# Redesigning a nanobody against an anti-anti-sigma factor

The target is the anti-anti-sigma factor of Pontibacter akesuensis: MGVAVQHMGDYSLVVADGHVDAADCQALGKAINQAGLSLHGNVWVDCERVASISTEALRAVLSLSSTADKTGVALVFYQLSPALKEVMRDSRLDSVLHIVPSIAEAGKMCRKGRGL

The starting nanobody, numbered sequentially along its chain: EVQLAESGGGLVEPGGSLRLSCAASGRISSIYFMGWGRQAPGKQRELVATITGGGYTDYVDSVKGRFTISRDNAKNTVYLQMNSLKPEDTAVYYCNADVLTGGGDIISSWGQGTQVTVSS

Predicted starting complex, target first:
């Protein structure tokens, strides 16, 4: 199981599948760093096929969310299962992460010009 | 800006118990994760137990059923109850926390460590 990254011009699409552990989050970290070098840094994470996530992966996601904020990267997660949403709520990551229902909603959170 | 203070380590015989505690202090808005890692001589530090703000816990296999992590959110304190201790549990135990500081930064902090020695 794992994480695959596709570059779509204006954003990087990260597709997560199966059991997500801390090692899988390295690919997400690379995508965020690469997006941070662009004027319109966007990373969207498709969670539809995520079955489970380890606590260490949750900690990695928290750290990566902080990195994205500091570098002006819009990091958005979408299509979380009800079980995964509850995990995010129990860990309080739902107050930090940008979680939306669909890719259409992810597009509305796209940053323009990395405005400062 | 965030300080973690461990206590409760010591020397114990195999099969014995110890309770570690760690208090987080400083300019803290929120604590997302607290946990315990350990480092045996000549080894890399490893996490052994983690607890979320909502009380969800996770353990490495080698301590499941023997160690219990808990927290007191009012005191920003995490505990590790260690039962049925074995010589391979001998290590320096470090407290860890992932914290939103009062200054708005998300950081991961480690304490100074407390020695646990299990020998007859």
């Amino acid at each position: 199981m794992g994480v695959a990254v596709q570059h779509m011009g204006d954003y990087s699409l990260v597709v997560a599948d199966g059991h997500v552990d801390a090692a899988d989050c390295q690919a997400l970290g690379k995508a965020i760093n690469q997006a941070g070098l662009s004027l319109h840094g966007n990373v969207w994470v498709d969670c539809e096929r995520v079955a489970s996530i380890s606590t260490e992966a949750l900690r990695a996601v928290l750290s990566l969310s902080s990195t994205a904020d500091k570098t002006g990267v819009a990091l958005v997660f979408y299509q979380l299962s009800p079980a995964l949403k509850e995990v995010m709520r129990d860990s309080r990551l739902d107050s930090v992460l940008h979680i939306v229902p669909s890719i259409a909603e992810a597009g509305k959170m796209c940053r323009k010009g990395r405005g400062l | 800006e965030v300080q973690l203070a461990e206590s409760g380590g010591g020397l114990v015989e195999p099969g014995g118990s110890l309770r570690l505690s760690c208090a987080a202090s400083g300019r803290i808005s929120s604590i997302y994760f607290m946990g315990w890692g350990r480092q045996a001589p000549g080894k890399q530090r490893e996490l052994v137990a983690t607890i979320t703000g909502g009380g969800y816990t996770d353990y490495v296999d080698s301590v499941k059923g023997r160690f219990t992590i808990s927290r007191d959110n009012a005191k920003n304190t995490v505990y590790l109850q260690m039962n049925s201790l074995k010589p391979e549990d001998t290590a320096v135990y470090y407290c860890n926390a992932d914290v939103l500081t009062g200054g708005g930064d998300i950081i991961s902090s480690w304490g100074q460590g407390t020695q646990v020695t299990v020998s007859s």

Every structure and binding outcome here is a computer prediction rather than a measurement.

## Design 1

The binder's Phe33 lies against target Thr55, Leu58, Arg59, Leu62, Ser91 and Leu93, and its Thr50 against Thr55. What do F33K and T50K do?

Predicted affinity falls sharply, and no reliable pose emerges. The lysines probably suit neither the leucines nor the positive Arg59. The starting design remains our reference, the best so far.

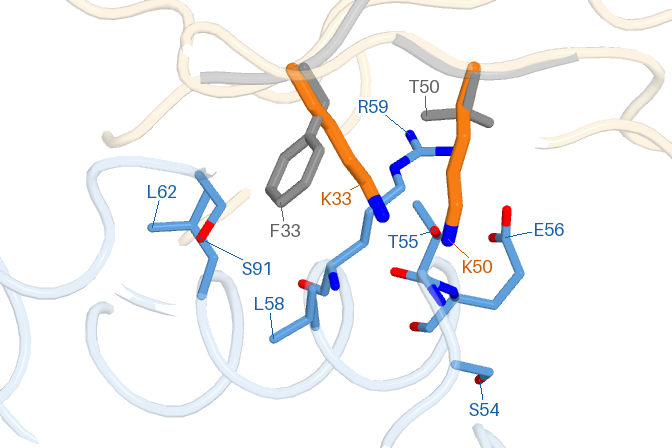
F33K and T50K overlaid on the earlier pose, with old side chains gray, new ones orange, and target residues, including Thr55 and Arg59, blue. Here and below, any dashes link polar atoms that lie close in one sampled model; only those that persist from model to model count as bonds in the text.

## Design 2

Binder Gly54 shares a backbone hydrogen bond with target Asp90, while binder Ser108 grazes target Arg59. How do G54S and S108E fare?

They underperform in silico, leaving the pose uncertain. Serine may disturb the backbone contact, though either change could be responsible.

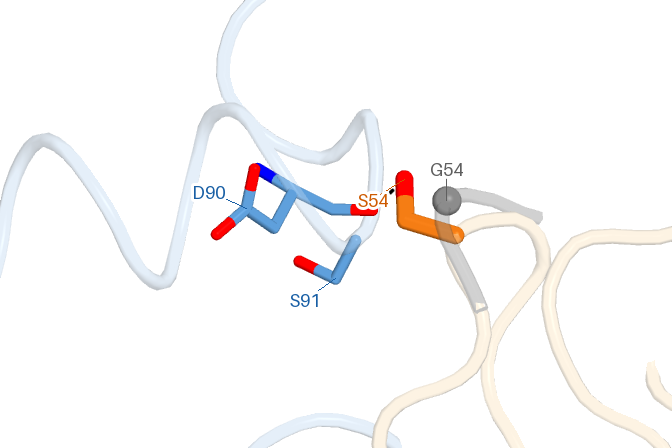
G54S beside target Asp90 and Ser91.

## Design 3

Binder Phe33 and Thr50 both meet target Thr55, and binder Gly53 skims target Asp90 and Arg92. What about F33V, T50Y and G53I?

The set is predicted to be very harmful, with no dependable placement. Valine may cover too little, or the larger residues may crowd the interface.

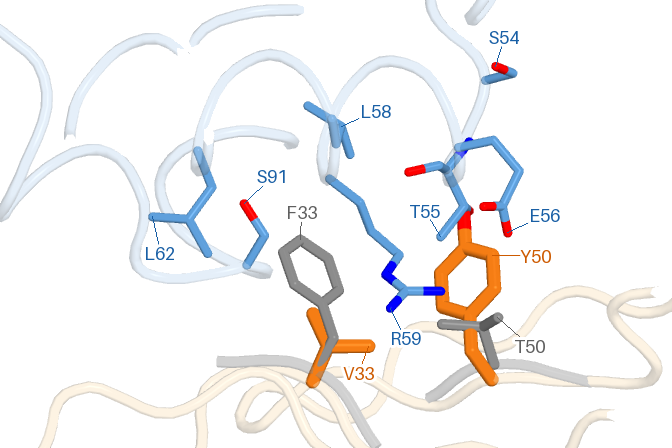
F33V and T50Y on the earlier pose, near target Thr55, Glu56 and Arg59.

## Design 4

Binder Ser30 has no steady partner, and binder Gly53 only brushes target Asp90 and Arg92. What follows from S30H and G53S?

Predicted affinity rises, and both changes enter the reference. His30 packs against target Arg92 and hydrogen-bonds to it, while Ser53 stays peripheral, so histidine is the likelier contributor. Elsewhere, binder Thr50 gains a hydrogen bond to target Glu56, and binder Ile106 leaves target Ser66.

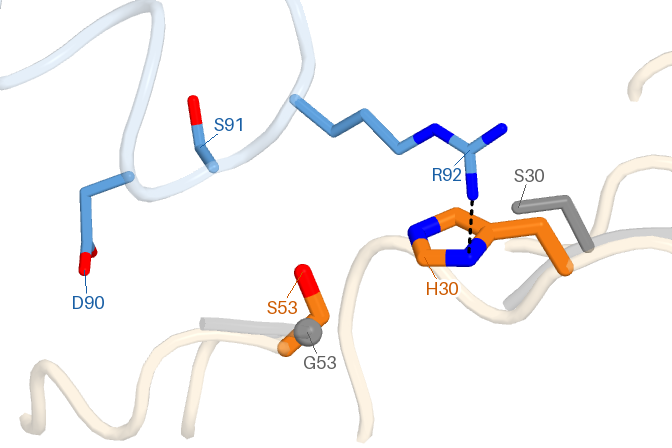
G53S and S30H with target Asp90, Ser91 and Arg92.

## Design 5

Binder Asp98 forms a salt bridge with target Arg59, while binder Tyr56 and Thr57 make only faint contacts around target Thr55. Where do Y56Q, T57L and D98T lead?

The design greatly underperforms in silico and cannot be placed reliably. Losing the charge that pairs with Arg59 is a plausible cause.

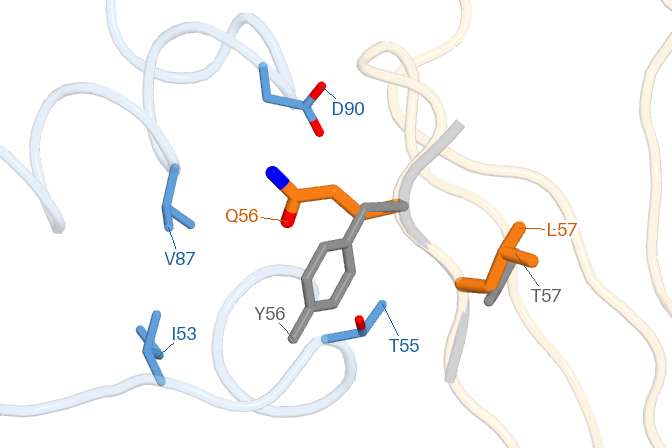
Y56Q and T57L on the earlier pose, near target Ile53, Thr55, Val87 and Asp90.

## Design 6

Binder Tyr32 covers target Leu62, Arg92 and Val96. Binder Thr50 touches target Thr55 and Arg59 and hydrogen-bonds to Glu56. What would you expect of Y32S with T50E?

Predicted affinity falls steeply, and the pose is unresolved. Serine probably forfeits the ring's packing, and glutamate may repel Glu56.

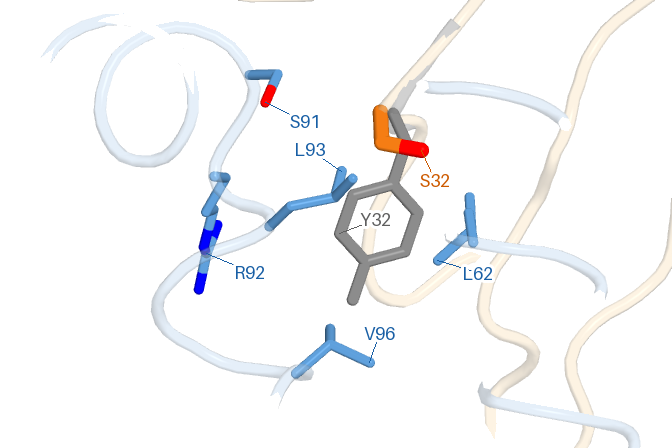
Y32S on the earlier pose, facing target Leu62, Arg92 and Val96.

## Design 7

Binder His30 holds target Arg92, binder Ser53 grazes it, and binder Asp98 pairs with target Arg59. How do H30R, S53G and D98E compare?

They are predicted to be very harmful, yielding no trustworthy pose. Placing an arginine beside Arg92 may introduce repulsion.

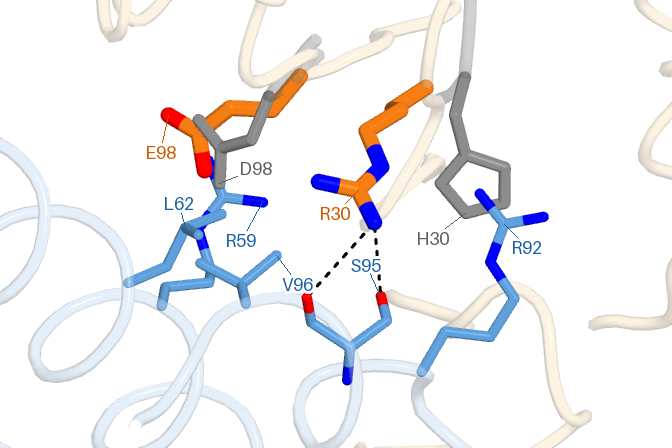
D98E and H30R with target Arg59, Leu62 and Arg92.

## Design 8

Binder Phe33 spans the target's leucine patch, and binder Thr52 rests on target Ser91. What happens with F33L and T52N?

Predicted affinity drops a long way, with no clear pose. Leucine may be a poor substitute for a flat ring, though asparagine could also contribute.

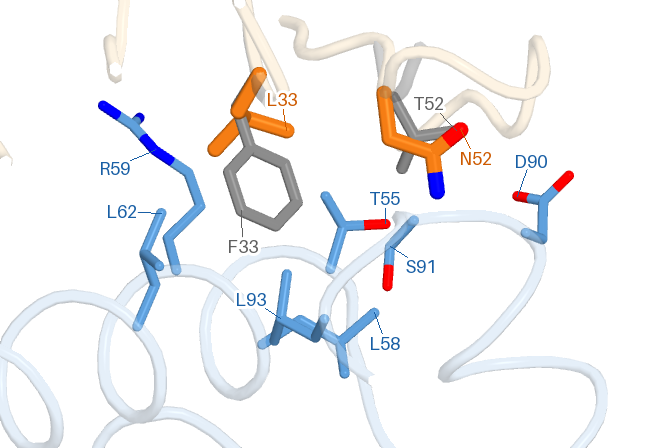
F33L and T52N on the earlier pose, near target Leu58, Leu62 and Ser91.

## Design 9

Binder Phe33 packs against target Arg59, and binder Asp98 balances that arginine's charge. What if F33L comes with D98S?

This pair underperforms badly in silico, and its placement is doubtful. It probably weakens both ways of holding the arginine.

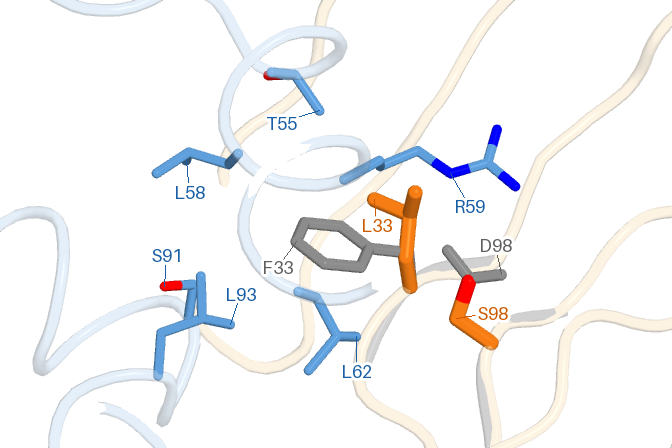
F33L and D98S on the earlier pose, around target Arg59 and Leu62.

## Design 10

Binder Ser53 lightly touches target Asp90, Ser91 and Arg92, as binder Ser108 does target Arg59. What comes of S53E and N replacing serine in S108N?

The design outperforms the reference in silico and replaces it. Glu53 forms a salt bridge with target Arg92, the likely source of the gain, since Asn108 still makes little contact. Binder Asp58 also gains a hydrogen bond to target Thr55, and binder Ile106 regains target Ser66.

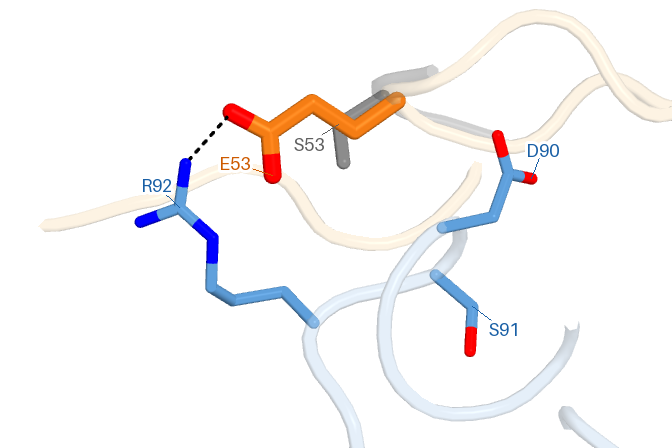
S53E beside target Asp90, Ser91 and Arg92.

## Design 11

Binder Thr52 hydrogen-bonds to target Asp90 and touches Ser91. Binder Glu53 and Asp98 pair with target Arg92 and Arg59, respectively. What do T52L, E53G and D98E bring?

Predicted affinity falls. Leu52 meets target Thr55 and Ser91, which binder Phe33 gives up. Glu98 keeps the Arg59 salt bridge, but the one to Arg92 disappears. The new contacts apparently do not repay the losses.

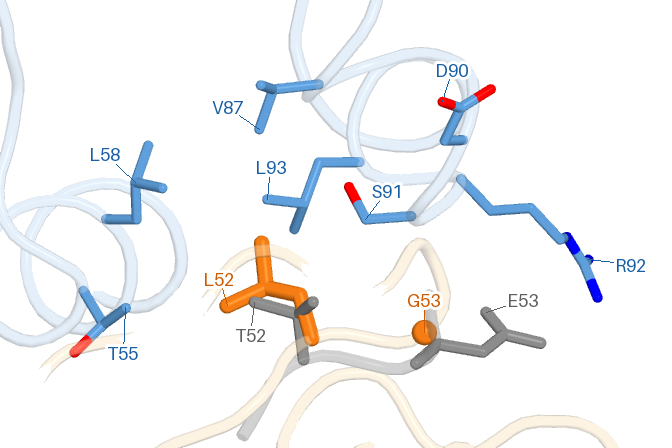
T52L and E53G among target Thr55, Asp90, Ser91 and Arg92.

## Design 12

Binder Phe33 and Asp98 both engage target Arg59, and binder Gly55 just reaches target Asp90. How about F33I, G55S and D98E?

The combination is predicted to be very harmful, with no convincing pose. Branched isoleucine may fit poorly where the ring lay.

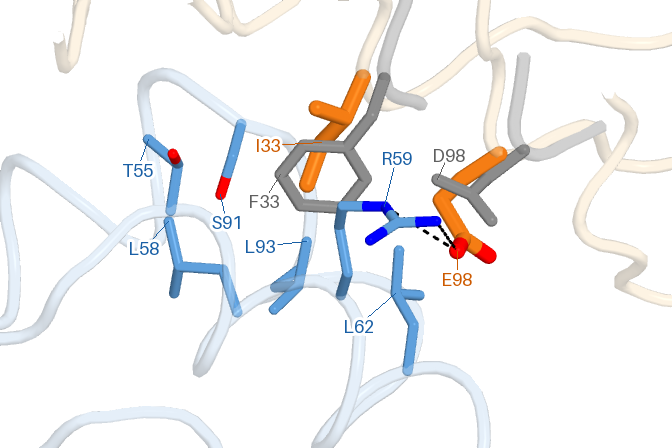
F33I and D98E near target Leu58, Arg59 and Leu62.

## Design 13

Binder His30 leans on target Arg92, and binder Thr50 on target Thr55. Which way do H30R and T50H move things?

Predicted affinity falls sharply. Arg30 hardly reaches target Arg92 and Ser95, and His50 packs against target Arg59 instead of Thr55. Like charges at one site and extra bulk at the other may explain this.

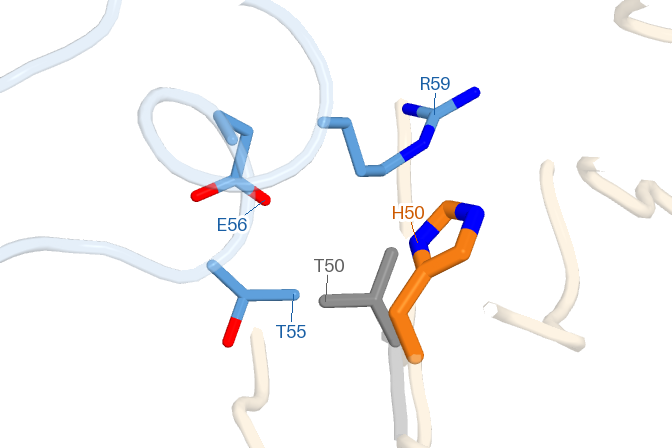
T50H with target Thr55, Glu56 and Arg59.

## Design 14

Binder Glu53 and Asp98 form salt bridges with target Arg92 and Arg59. What do E53G and D98E do without T52L?

They greatly underperform in silico, leaving no settled pose. Glycine removes a charge, and the longer acid may fit less well. Design 11 loses less, suggesting that Leu52 helps in this setting.

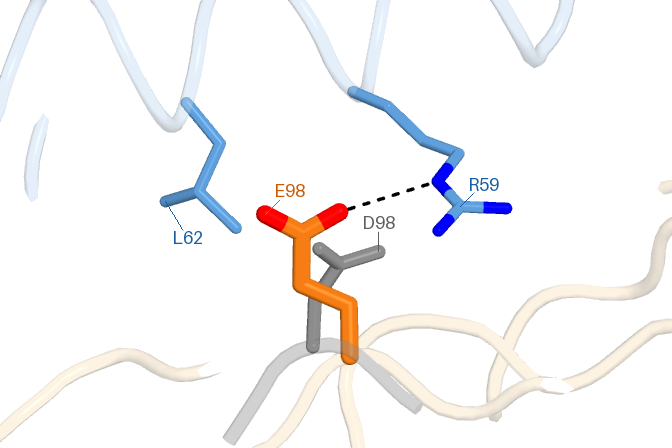
D98E beside target Arg59 and Leu62.

## Design 15

Binder Thr52 and Gly54 hydrogen-bond to target Asp90, and binder Glu53 pairs with target Arg92. What is your guess for T52L, E53G and G54A?

The set is predicted to be helpful, and all three join the reference. Leu52 packs against target Ser91 and Leu93, taking over from binder Phe33, while Ala54 keeps a backbone hydrogen bond to Asp90. Binder His30 bonds to the backbone of Ser91, and binder Tyr32 and Tyr56 gain packing against target Leu93 and Thr55, respectively.

These gains seem to outweigh the lost salt bridge. The advantage over design 11 could come from Ala54, from keeping Asp98, or from both.

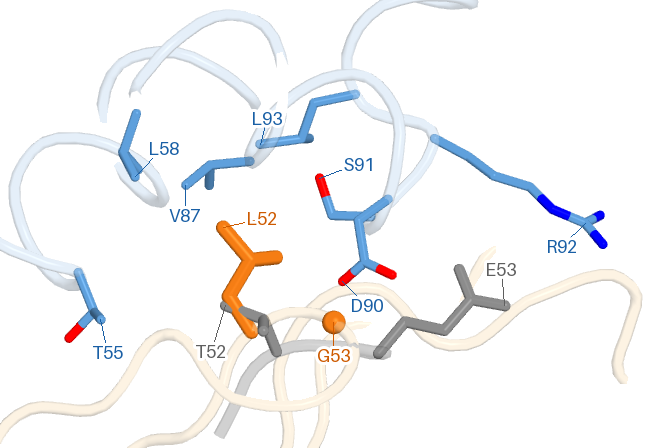
T52L and E53G among target Ser91, Arg92 and Leu93.

## Design 16

Binder Phe33 now covers target Thr55, Leu58, Arg59 and Leu62, and binder Leu52 covers target Ser91 and Leu93. What results from F33I and L52Y?

Predicted affinity falls heavily, and no credible pose appears. A ring at position 52 apparently cannot make up for one removed from 33.

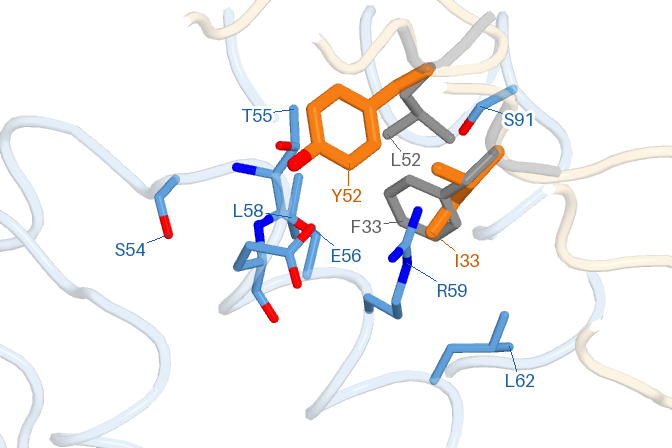
L52Y and F33I on the earlier pose, near target Thr55, Leu58 and Ser91.

## Design 17

Binder His30 bonds to the backbone of target Ser91 and lies against Arg92, while binder Asn108 skims target Arg59. What if H30S and N108S restore the serines?

The reversal is predicted to be very harmful. Ser30 loses the hydrogen bond and most of the packing, whereas position 108 stays marginal. This points to histidine, without isolating it.

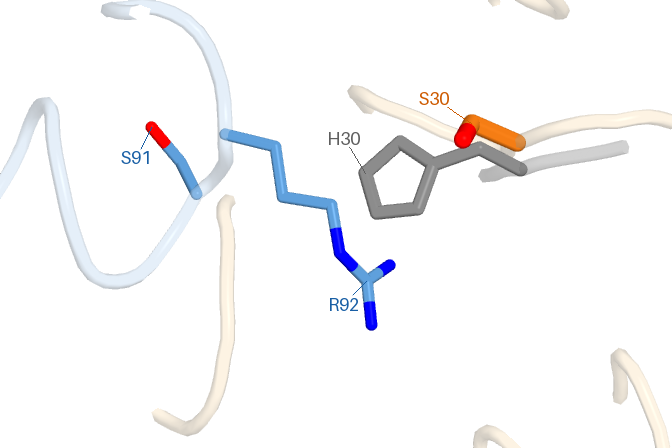
H30S beside target Ser91 and Arg92.

## Design 18

Binder Leu52 sits on target Ser91 and Leu93, and binder Asp98 pairs with target Arg59. How do L52R and D98M perform?

They underperform in silico, and the binder adopts a different pose. Arg52 hydrogen-bonds to target Tyr11 and touches Leu13 and Ile103, while Met98 meets target Ala4 and Val15. Presumably their chemistry no longer matches the original site.

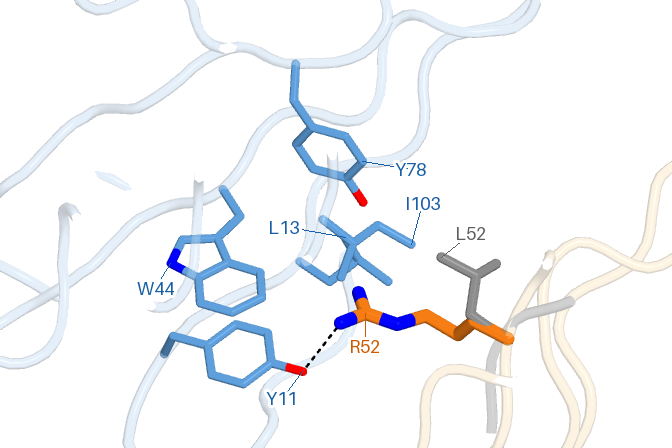
L52R, with the old binder laid onto the new pose, near target Tyr11, Leu13 and Ile103.

## Design 19

Binder Leu52 contacts target Ser91 and Leu93, and binder Ile106 contacts target Leu62. What should L52I and I106D do?

Predicted affinity falls sharply. Ile52 shifts to target Thr55 and Leu58, and Asp106 finds no steady partner. Altered branching and a charge beside Leu62 may both be costly.

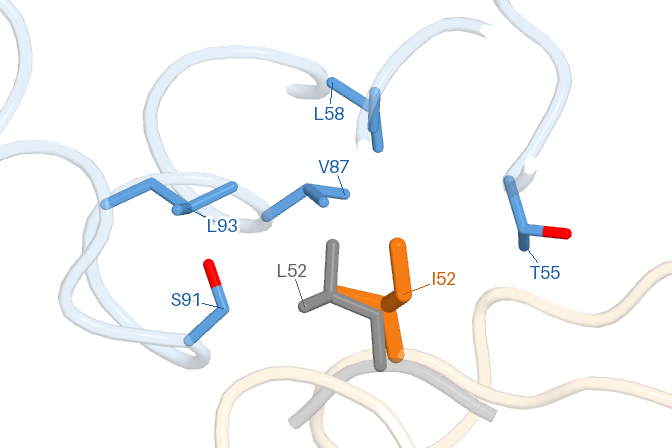
L52I among target Thr55, Leu58, Ser91 and Leu93.

## What the target wants

Design 15 is the best overall and far outperforms the start in silico, with a moderately confident predicted interface. It carries S30H, T52L, G54A and S108N: EVQLAESGGGLVEPGGSLRLSCAASGRISHIYFMGWGRQAPGKQRELVATILGAGYTDYVDSVKGRFTISRDNAKNTVYLQMNSLKPEDTAVYYCNADVLTGGGDIINSWGQGTQVTVSS

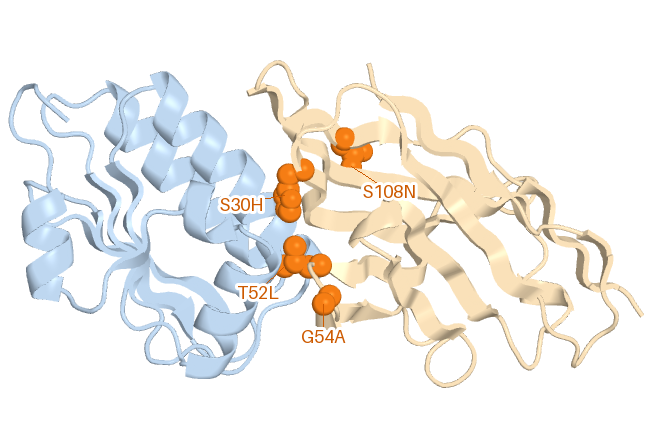
The final complex, with the target pale blue, the binder pale orange, and side chains that differ from the start as orange spheres.

Along the target's helix from Thr55 to Leu62, the predictions favor an aromatic Phe33, a hydrophobic Ile106 and a small, neutral Thr50 on the binder. They also favor binder Asp98 and Asn96 as polar partners for target Arg59, with binder Tyr56 and Asp58 around target Thr55.

Across target Asp90 to Val96, they favor the binder's His30 and Tyr32 rings, leucine at 52, and a small residue at 54 that preserves the backbone hydrogen bond. Glu53 can pair with target Arg92, but the best design does without it.

The predictions argue against replacing binder Phe33 or Asp98, even conservatively, and against bulk or charge at 50, arginine at 30 or 52, and an acid at 106. Because the changes come in groups, each of these preferences remains an inference.